Designing a small binder for a nuclear transport factor 2 family protein

A strand lying at the edge of a protein offers backbone hydrogen bonds to a partner, but water can make those bonds too. A binder has to line up a strand of its own while suiting the greasy and charged side chains nearby. That is the problem posed by this nuclear transport factor 2 family protein from Lysobacter, where the site spans a strand, the loop after it and neighboring helices.

The target sequence, which may be one domain of the protein, is: MKKQTEMLMNELLGFAEKMLGEHGEFHPFGGYLKPSGAVVHVGVQSNRESETAQQKIDVMVESFKQLAAQKKAIAFGVVADVKLPQADGGKGDAIKFLLEHQGGYCAEVFFRYEVDDGDVEITDTIAQQGEPLFFTTTH

The starting design, a minibinder of 66 residues, is: MKVERYDGLILIEVIIGNETYYIWVPEYNDENREIEYVIIDEDEGKEYLFIIKWDGDDIIVSYKEL

Co-folded model of the target and the binder:
Amino acid sequence: MKKQTEMLMNELLGFAEKMLGEHGEFHPFGGYLKPSGAVVHVGVQSNRESETAQQKIDVMVESFKQLAAQKKAIAFGVVADVKLPQADGGKGDAIKFLLEHQGGYCAEVFFRYEVDDGDVEITDTIAQQGEPLFFTTTH
Amino acid sequence: MKVERYDGLILIEVIIGNETYYIWVPEYNDENREIEYVIIDEDEGKEYLFIIKWDGDDIIVSYKEL
């Protein structure tokens, strides 16, 4: 379970790093593992100028809930570009993952990063307990 | 279909009806690869599965509505 979820995370992390290197930013995106273990990438597209990052995340979450209910996915990842508090009281850039596996693994993972001349460097990794969103435990 | 190449990334533009879909994928340089990419079109209330295949330097894209 954890190994599969980390494979998914690493695939999505690689894409986030490339987008940051090329554009300096990325809009929320995601992916899932099919029962076969194959990765499917997921993006949200809207012509609305006022759509927020959280609104894009909410759209993916609803789609992923349906995929889980239909047993079309065994693990999910949602990826966002965020700001995190630092020990010095300021805020820094991080890539945030919401990760959930059907076997019960559920995590939030943050990769602090810096971009220097198109190169992305991961400077810290923070992992913590996540809240289940996609795989229900009740039925 | 329109393909633009960047350092390490490829932008694929696909027109379906009146809508243009923008797909960013990594550039793979030494193997045939296949990527499955779902776009959730919030405005149309549709989801499309794109299958993106590398055949040497060529990129072949197919799609279906989910």

Nothing here is measured in a lab: every structure and every outcome comes from a computer prediction.

At the start, the binder's fourth strand runs along the target's, with Glu36, Val38 and Ile40 making backbone hydrogen bonds across the target's His41, Gly43 and Gln45. To one side, the binder's Leu9 and Trp24 rest on a target helix around Phe15 and Met19. Each trial mutates the binder, starting from the best design so far, and is compared with that design.

Does E19N/E36Y help or hurt predicted binding? It hurts badly, and the starting design stays. Glu19, on the binder's third strand, only grazes the target's Asn47. Glu36 does much more, forming a salt bridge with the target's Lys34, lying against Val40 and pairing its backbone with His41. The variant has no reliable binding pose, so its contacts cannot be read. Losing the salt bridge is a plausible cause, though this trial cannot separate the two mutations.

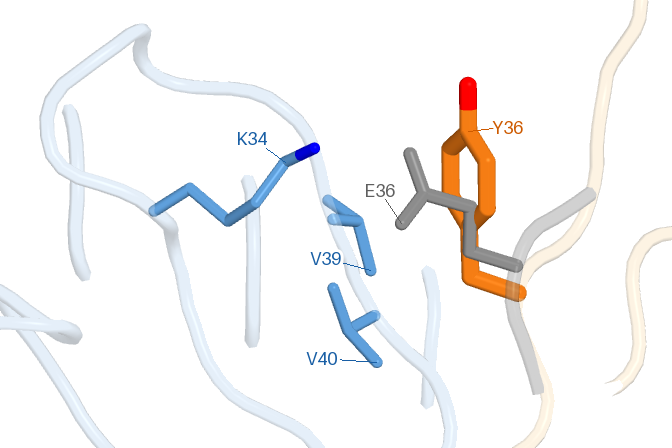
E36Y, laid onto the earlier design's pose near the target's Lys34, Val39 and Val40, with the old side chain gray, the new one orange and target residues blue. These views use one predicted model apiece and draw its polar contacts as dashes; the description keeps to bonds found in a majority of the models.

Does I39L bring stronger predicted binding? Yes, and the mutation is carried forward. On the binder's fourth strand, Ile39 brushes the target's Gly43 and Gln45, and Leu39 is similarly light, adding a faint touch on Val44. Elsewhere, a hydrogen bond to the target's Asn47 passes from the binder's Asp43 to its Glu19, and the binder's Pro26 trades the target's Lys18 for His41. Moving the side chain's branch away from the backbone may let the strand settle better, but the contacts give no clear explanation.

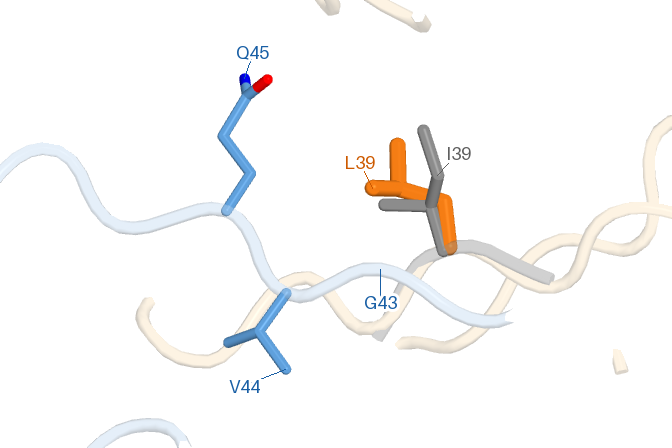
I39L beside the target's Gly43, Val44 and Gln45.

After E36A, does predicted binding go down? Yes, sharply, and the mutation is dropped. Alanine can still make backbone hydrogen bonds, but it has neither the charge to pair with the target's Lys34 nor much length to cover Val40. Again the model cannot place the binder with confidence. Since this mutation comes alone, the glutamate side chain evidently matters, perhaps by holding this end of the strand in register.

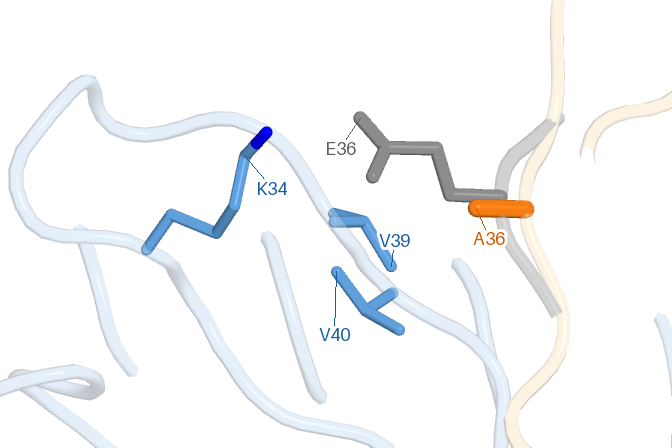
E36A, laid onto the earlier design's pose near the target's Lys34, Val39 and Val40.

Is R33A/L39F predicted to help or hurt? It hurts a great deal, and neither mutation is kept. Arg33, in a binder loop, has only a glancing contact with the target's Glu11, and alanine has no steady one. Phe39 presses on the target's Gln45 more than leucine does, but the binder's Thr20 and Tyr22 lose their backbone hydrogen bonds to that same residue. The ring may be crowding Gln45, although the loss of arginine could also contribute.

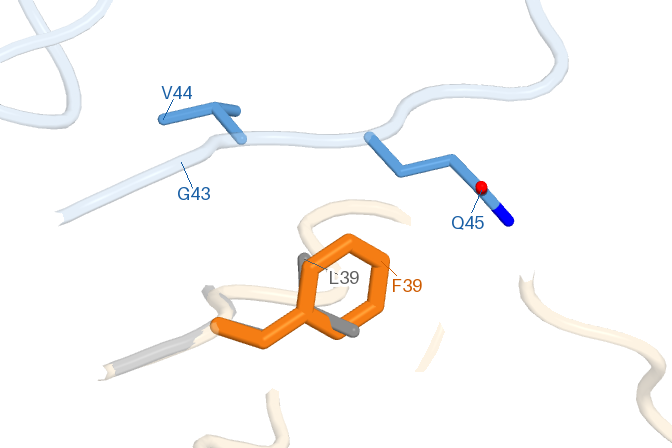
L39F with the target's Gly43, Val44 and Gln45.

Does E19V/E47R strengthen binding in the model? No, it roughly matches the best design so far, which stays. Valine gives up the hydrogen bond from the binder's Glu19 to the target's Asn47. On the binder's fifth strand, Glu47 hydrogen bonds to the target's Ser63, whereas arginine hardly reaches it. The binder's Ile40 also loses touch with the target's Met60. These hydrogen bonds seem to be worth little, perhaps because water replaces them easily.

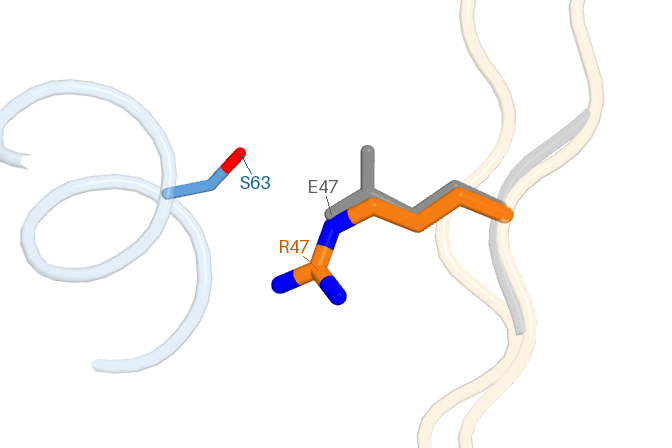
E47R near the target's Ser63.

Does predicted binding fall after R33Y? No, it stays about level, and Arg33 remains. Tyrosine skims the target's Glu11 just as arginine does. This binder loop position does not appear to need a positive charge, which makes Phe39 the likelier source of trouble in R33A/L39F.

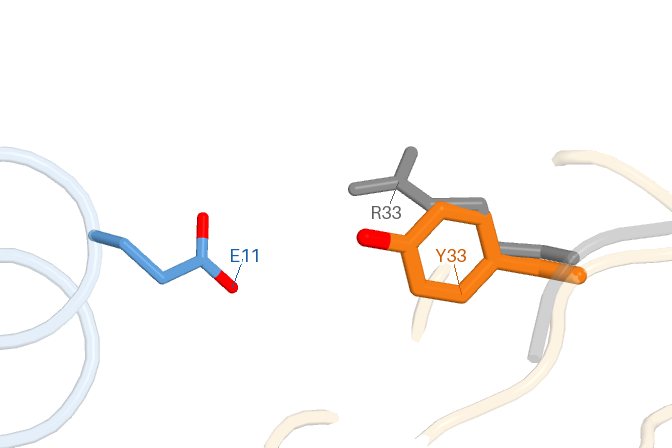
R33Y near the target's Glu11.

Do the predictions say Y28K/V38E helps or hurts? It hurts heavily, and the pair is set aside. Tyr28, in a binder loop, hydrogen bonds to the target's Glu11, while lysine finds no steady partner here. On the fourth strand, Glu38 keeps the backbone bonds to the target's His41 and Gly43, but exchanges valine's contact with Val40 for a hydrogen bond to Tyr32. The binder shifts, and its Asp43 loses a salt bridge to the target's Arg48. A charge may be hard to accommodate in the middle of the paired strands, though neither mutation is tested alone.

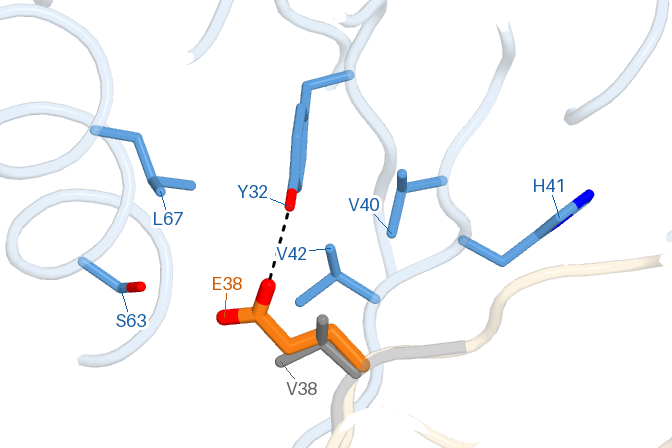
V38E among the target's Tyr32, Val40, His41, Val42, Ser63 and Leu67.

Does Y28K/E42S give stronger computed binding? Yes, and both mutations are carried forward. This time the binder's Lys28 forms a salt bridge with the target's Glu11. In the loop after the binder's fourth strand, Glu42 pairs with the target's Arg48 but also sits near the like charge of Glu51. Serine gives up that salt bridge, hydrogen bonds to Glu51 and adds a bond to the backbone of Gln45, while keeping the backbone pairing and the contact with Val59. Both changes suit the acidic residues they face, so the credit cannot be divided. The result also points toward V38E as the problem in the previous trial.

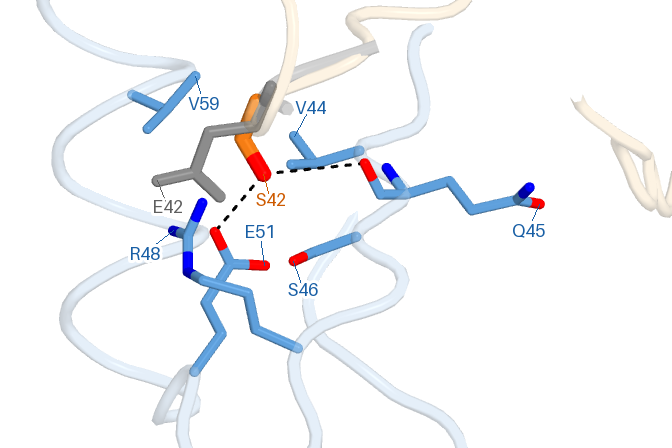
E42S with the target's Val44, Gln45, Ser46, Arg48, Glu51 and Val59.

Is binding expected to drop with Y6H/Y21S? No, it holds about steady, and neither mutation is adopted. Tyr6, on the binder's first strand, rests against the target's Glu22, and Tyr21, on the third, against Gln45. Histidine and serine each hydrogen bond to the same partner instead. The new bonds may simply make up for the lost ring contacts.

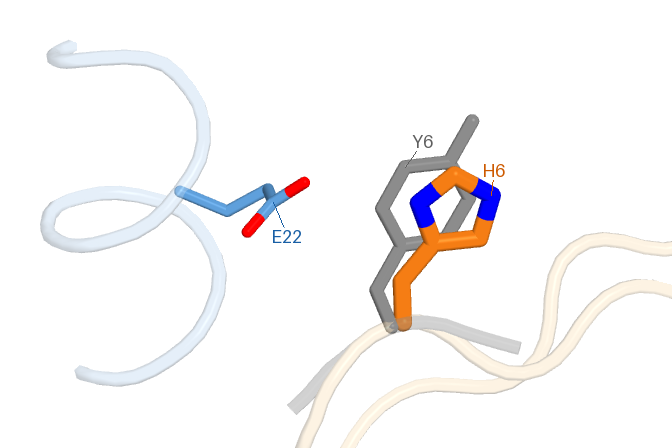
Y6H beside the target's Glu22.

Does L9I/Y37F help or hurt in the model? Neither, so the design is unchanged. On the binder's second strand, Ile9 covers the target's Phe15, Lys18, Met19 and Glu22 just as leucine does. Phe37 keeps tyrosine's contacts with the target's His41, Val42 and Gly43, suggesting that the hydroxyl adds little. The binder's Leu39 moves closer to the target strand and its Trp24 slips off Phe15, with no clear net effect.

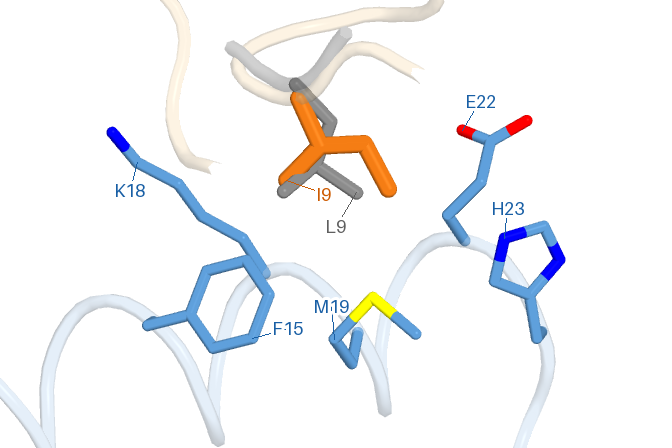
L9I against the target's Phe15, Lys18, Met19, Glu22 and His23.

Does Y22I/L39F produce stronger predicted binding? No, binding weakens, and the pair is dropped. On the binder's third strand, Ile22 preserves tyrosine's backbone hydrogen bond to the target's Gln45. Phe39 again leans on Gln45, and the binder's Tyr6 loses contact with the target's Glu22. Both variants carrying Phe39 lose ground, which casts suspicion on the ring. Yet the bonds to Gln45 survive here, so breaking them cannot be the whole explanation.

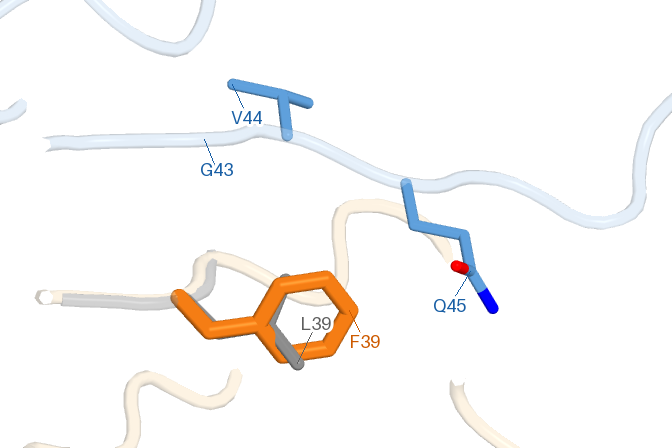
L39F next to the target's Gly43, Val44 and Gln45.

With E19V alone, does computed binding go down? No, it stays about the same, and Glu19 remains. The binder's hydrogen bond to the target's Asn47 dwindles to a faint contact with valine. That agrees with E19V/E47R and marks this bond as dispensable.

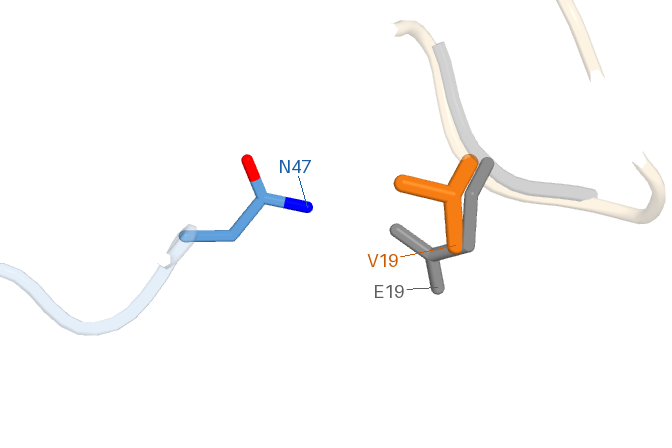
E19V near the target's Asn47.

Is E36L/V38Y expected to help or hurt? It hurts severely, and both mutations are discarded. The binder's Leu36 has no salt bridge to the target's Lys34, and its backbone pairs with Gln45 instead of His41. Tyr38 lies against the target's Gly43 and keeps that backbone bond, but also loses His41. The binder has moved along the strand, and its Lys28 parts from the target's Glu11. Removing Glu36 could be enough to cause this, so the cost of the bulky tyrosine is uncertain.

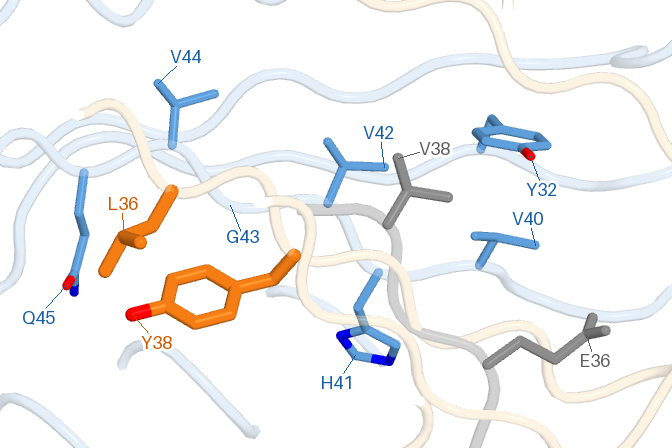
V38Y and E36L with the target's Tyr32 and its strand from Val40 to Gln45.

Does P26E/D30E strengthen predicted binding? Yes, and both mutations are carried forward. Pro26, on the binder's third strand, touches the target's Phe15 and His41, whereas glutamate lies against Lys18. No salt bridge appears, though an acid near that lysine may be favorable, and removing proline could relax the strand. The binder's Leu39 also settles onto the target's Gly43 and Val44, while its Tyr37 leaves Val42. Neither Asp30 nor Glu30, in a binder loop, makes steady contact with the target, so P26E is the likelier contributor, without being isolated.

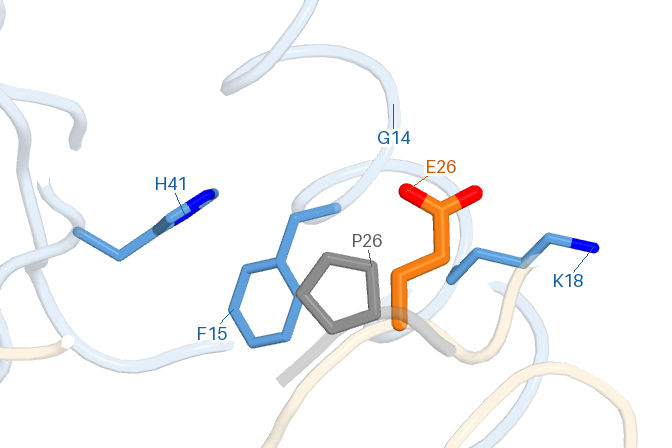
P26E with the target's Gly14, Phe15, Lys18 and His41.

Does modelled binding decline after Y21E/D43R? Yes, it does, and neither mutation is kept. The binder's Glu21 hydrogen bonds to and rests on the target's Gln45, which Tyr21 only brushes in this design, but the binder's Thr20 and Tyr22 lose their backbone bonds to it. The binder's Asp43 grips the target loop through Ser46, the backbone of Asn47 and a salt bridge with Arg48. Arginine loses that grip and brings a positive charge toward Arg48. Either disruption could account for the decline.

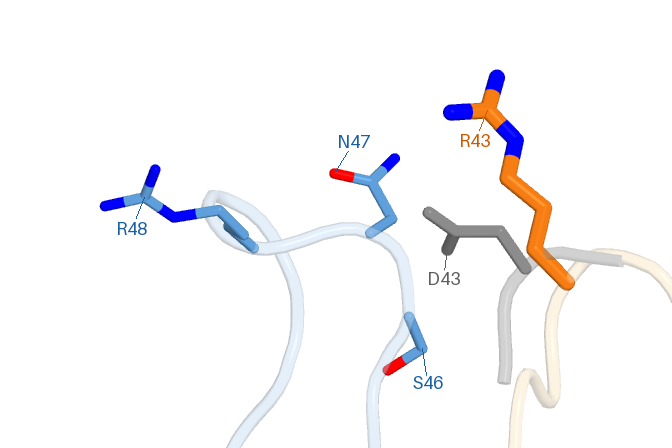
D43R beside the target's Ser46, Asn47 and Arg48.

Does E26V/E36M help or hurt the prediction? It hurts greatly, and the best design so far stands. Valine replaces the binder glutamate lying on the target's Lys18, and methionine replaces the one paired with Lys34. No dependable pose emerges. Methionine has roughly glutamate's reach without its charge, so the result fits a need for the salt bridge, although E26V may share the blame.

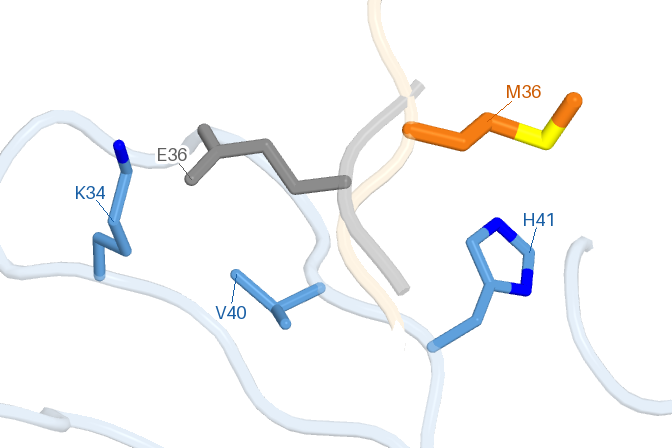
E36M, laid onto the earlier design's pose near the target's Lys34, Val40 and His41.

The best design overall carries P26E/Y28K/D30E/I39L/E42S. It is predicted to bind far better than the starting design, with a confidently modelled interface.

Its sequence is: MKVERYDGLILIEVIIGNETYYIWVEEKNEENREIEYVLIDSDEGKEYLFIIKWDGDDIIVSYKEL

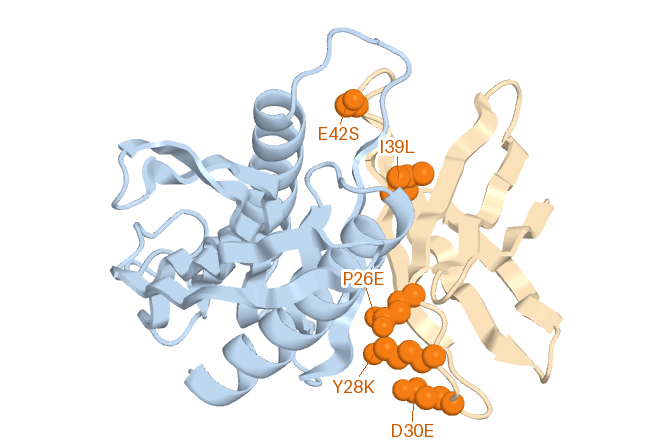
The whole final complex, with the target pale blue, the binder pale orange and side chains that differ from the start shown as orange spheres.

The predictions favor a binder strand paired with the target's His41, Gly43 and Gln45, anchored by glutamate at binder position 36 facing the target's Lys34. Every variant lacking that glutamate fares far worse. Along this strand, the favored design has a compact valine at 38, leucine at 39, and Ile40 on the target's greasy Val42, Val44, Val59 and Met60. The binder's Leu9 and Trp24 cover the helix around the target's Phe15 and Met19, though positions 24 and 40 are never varied.

Around that core, the predictions favor matching the target's charges, with evidence that comes from paired mutations: binder Lys28 by Glu11, Glu26 by Lys18, a small neutral Ser42 by Glu51, and Asp43 by Arg48. Binder positions 6, 19, 33 and 47 look more forgiving. The changes to avoid are any loss of Glu36 and, less certainly, a charged or bulky residue at 38, phenylalanine at 39 and a positive charge at 43.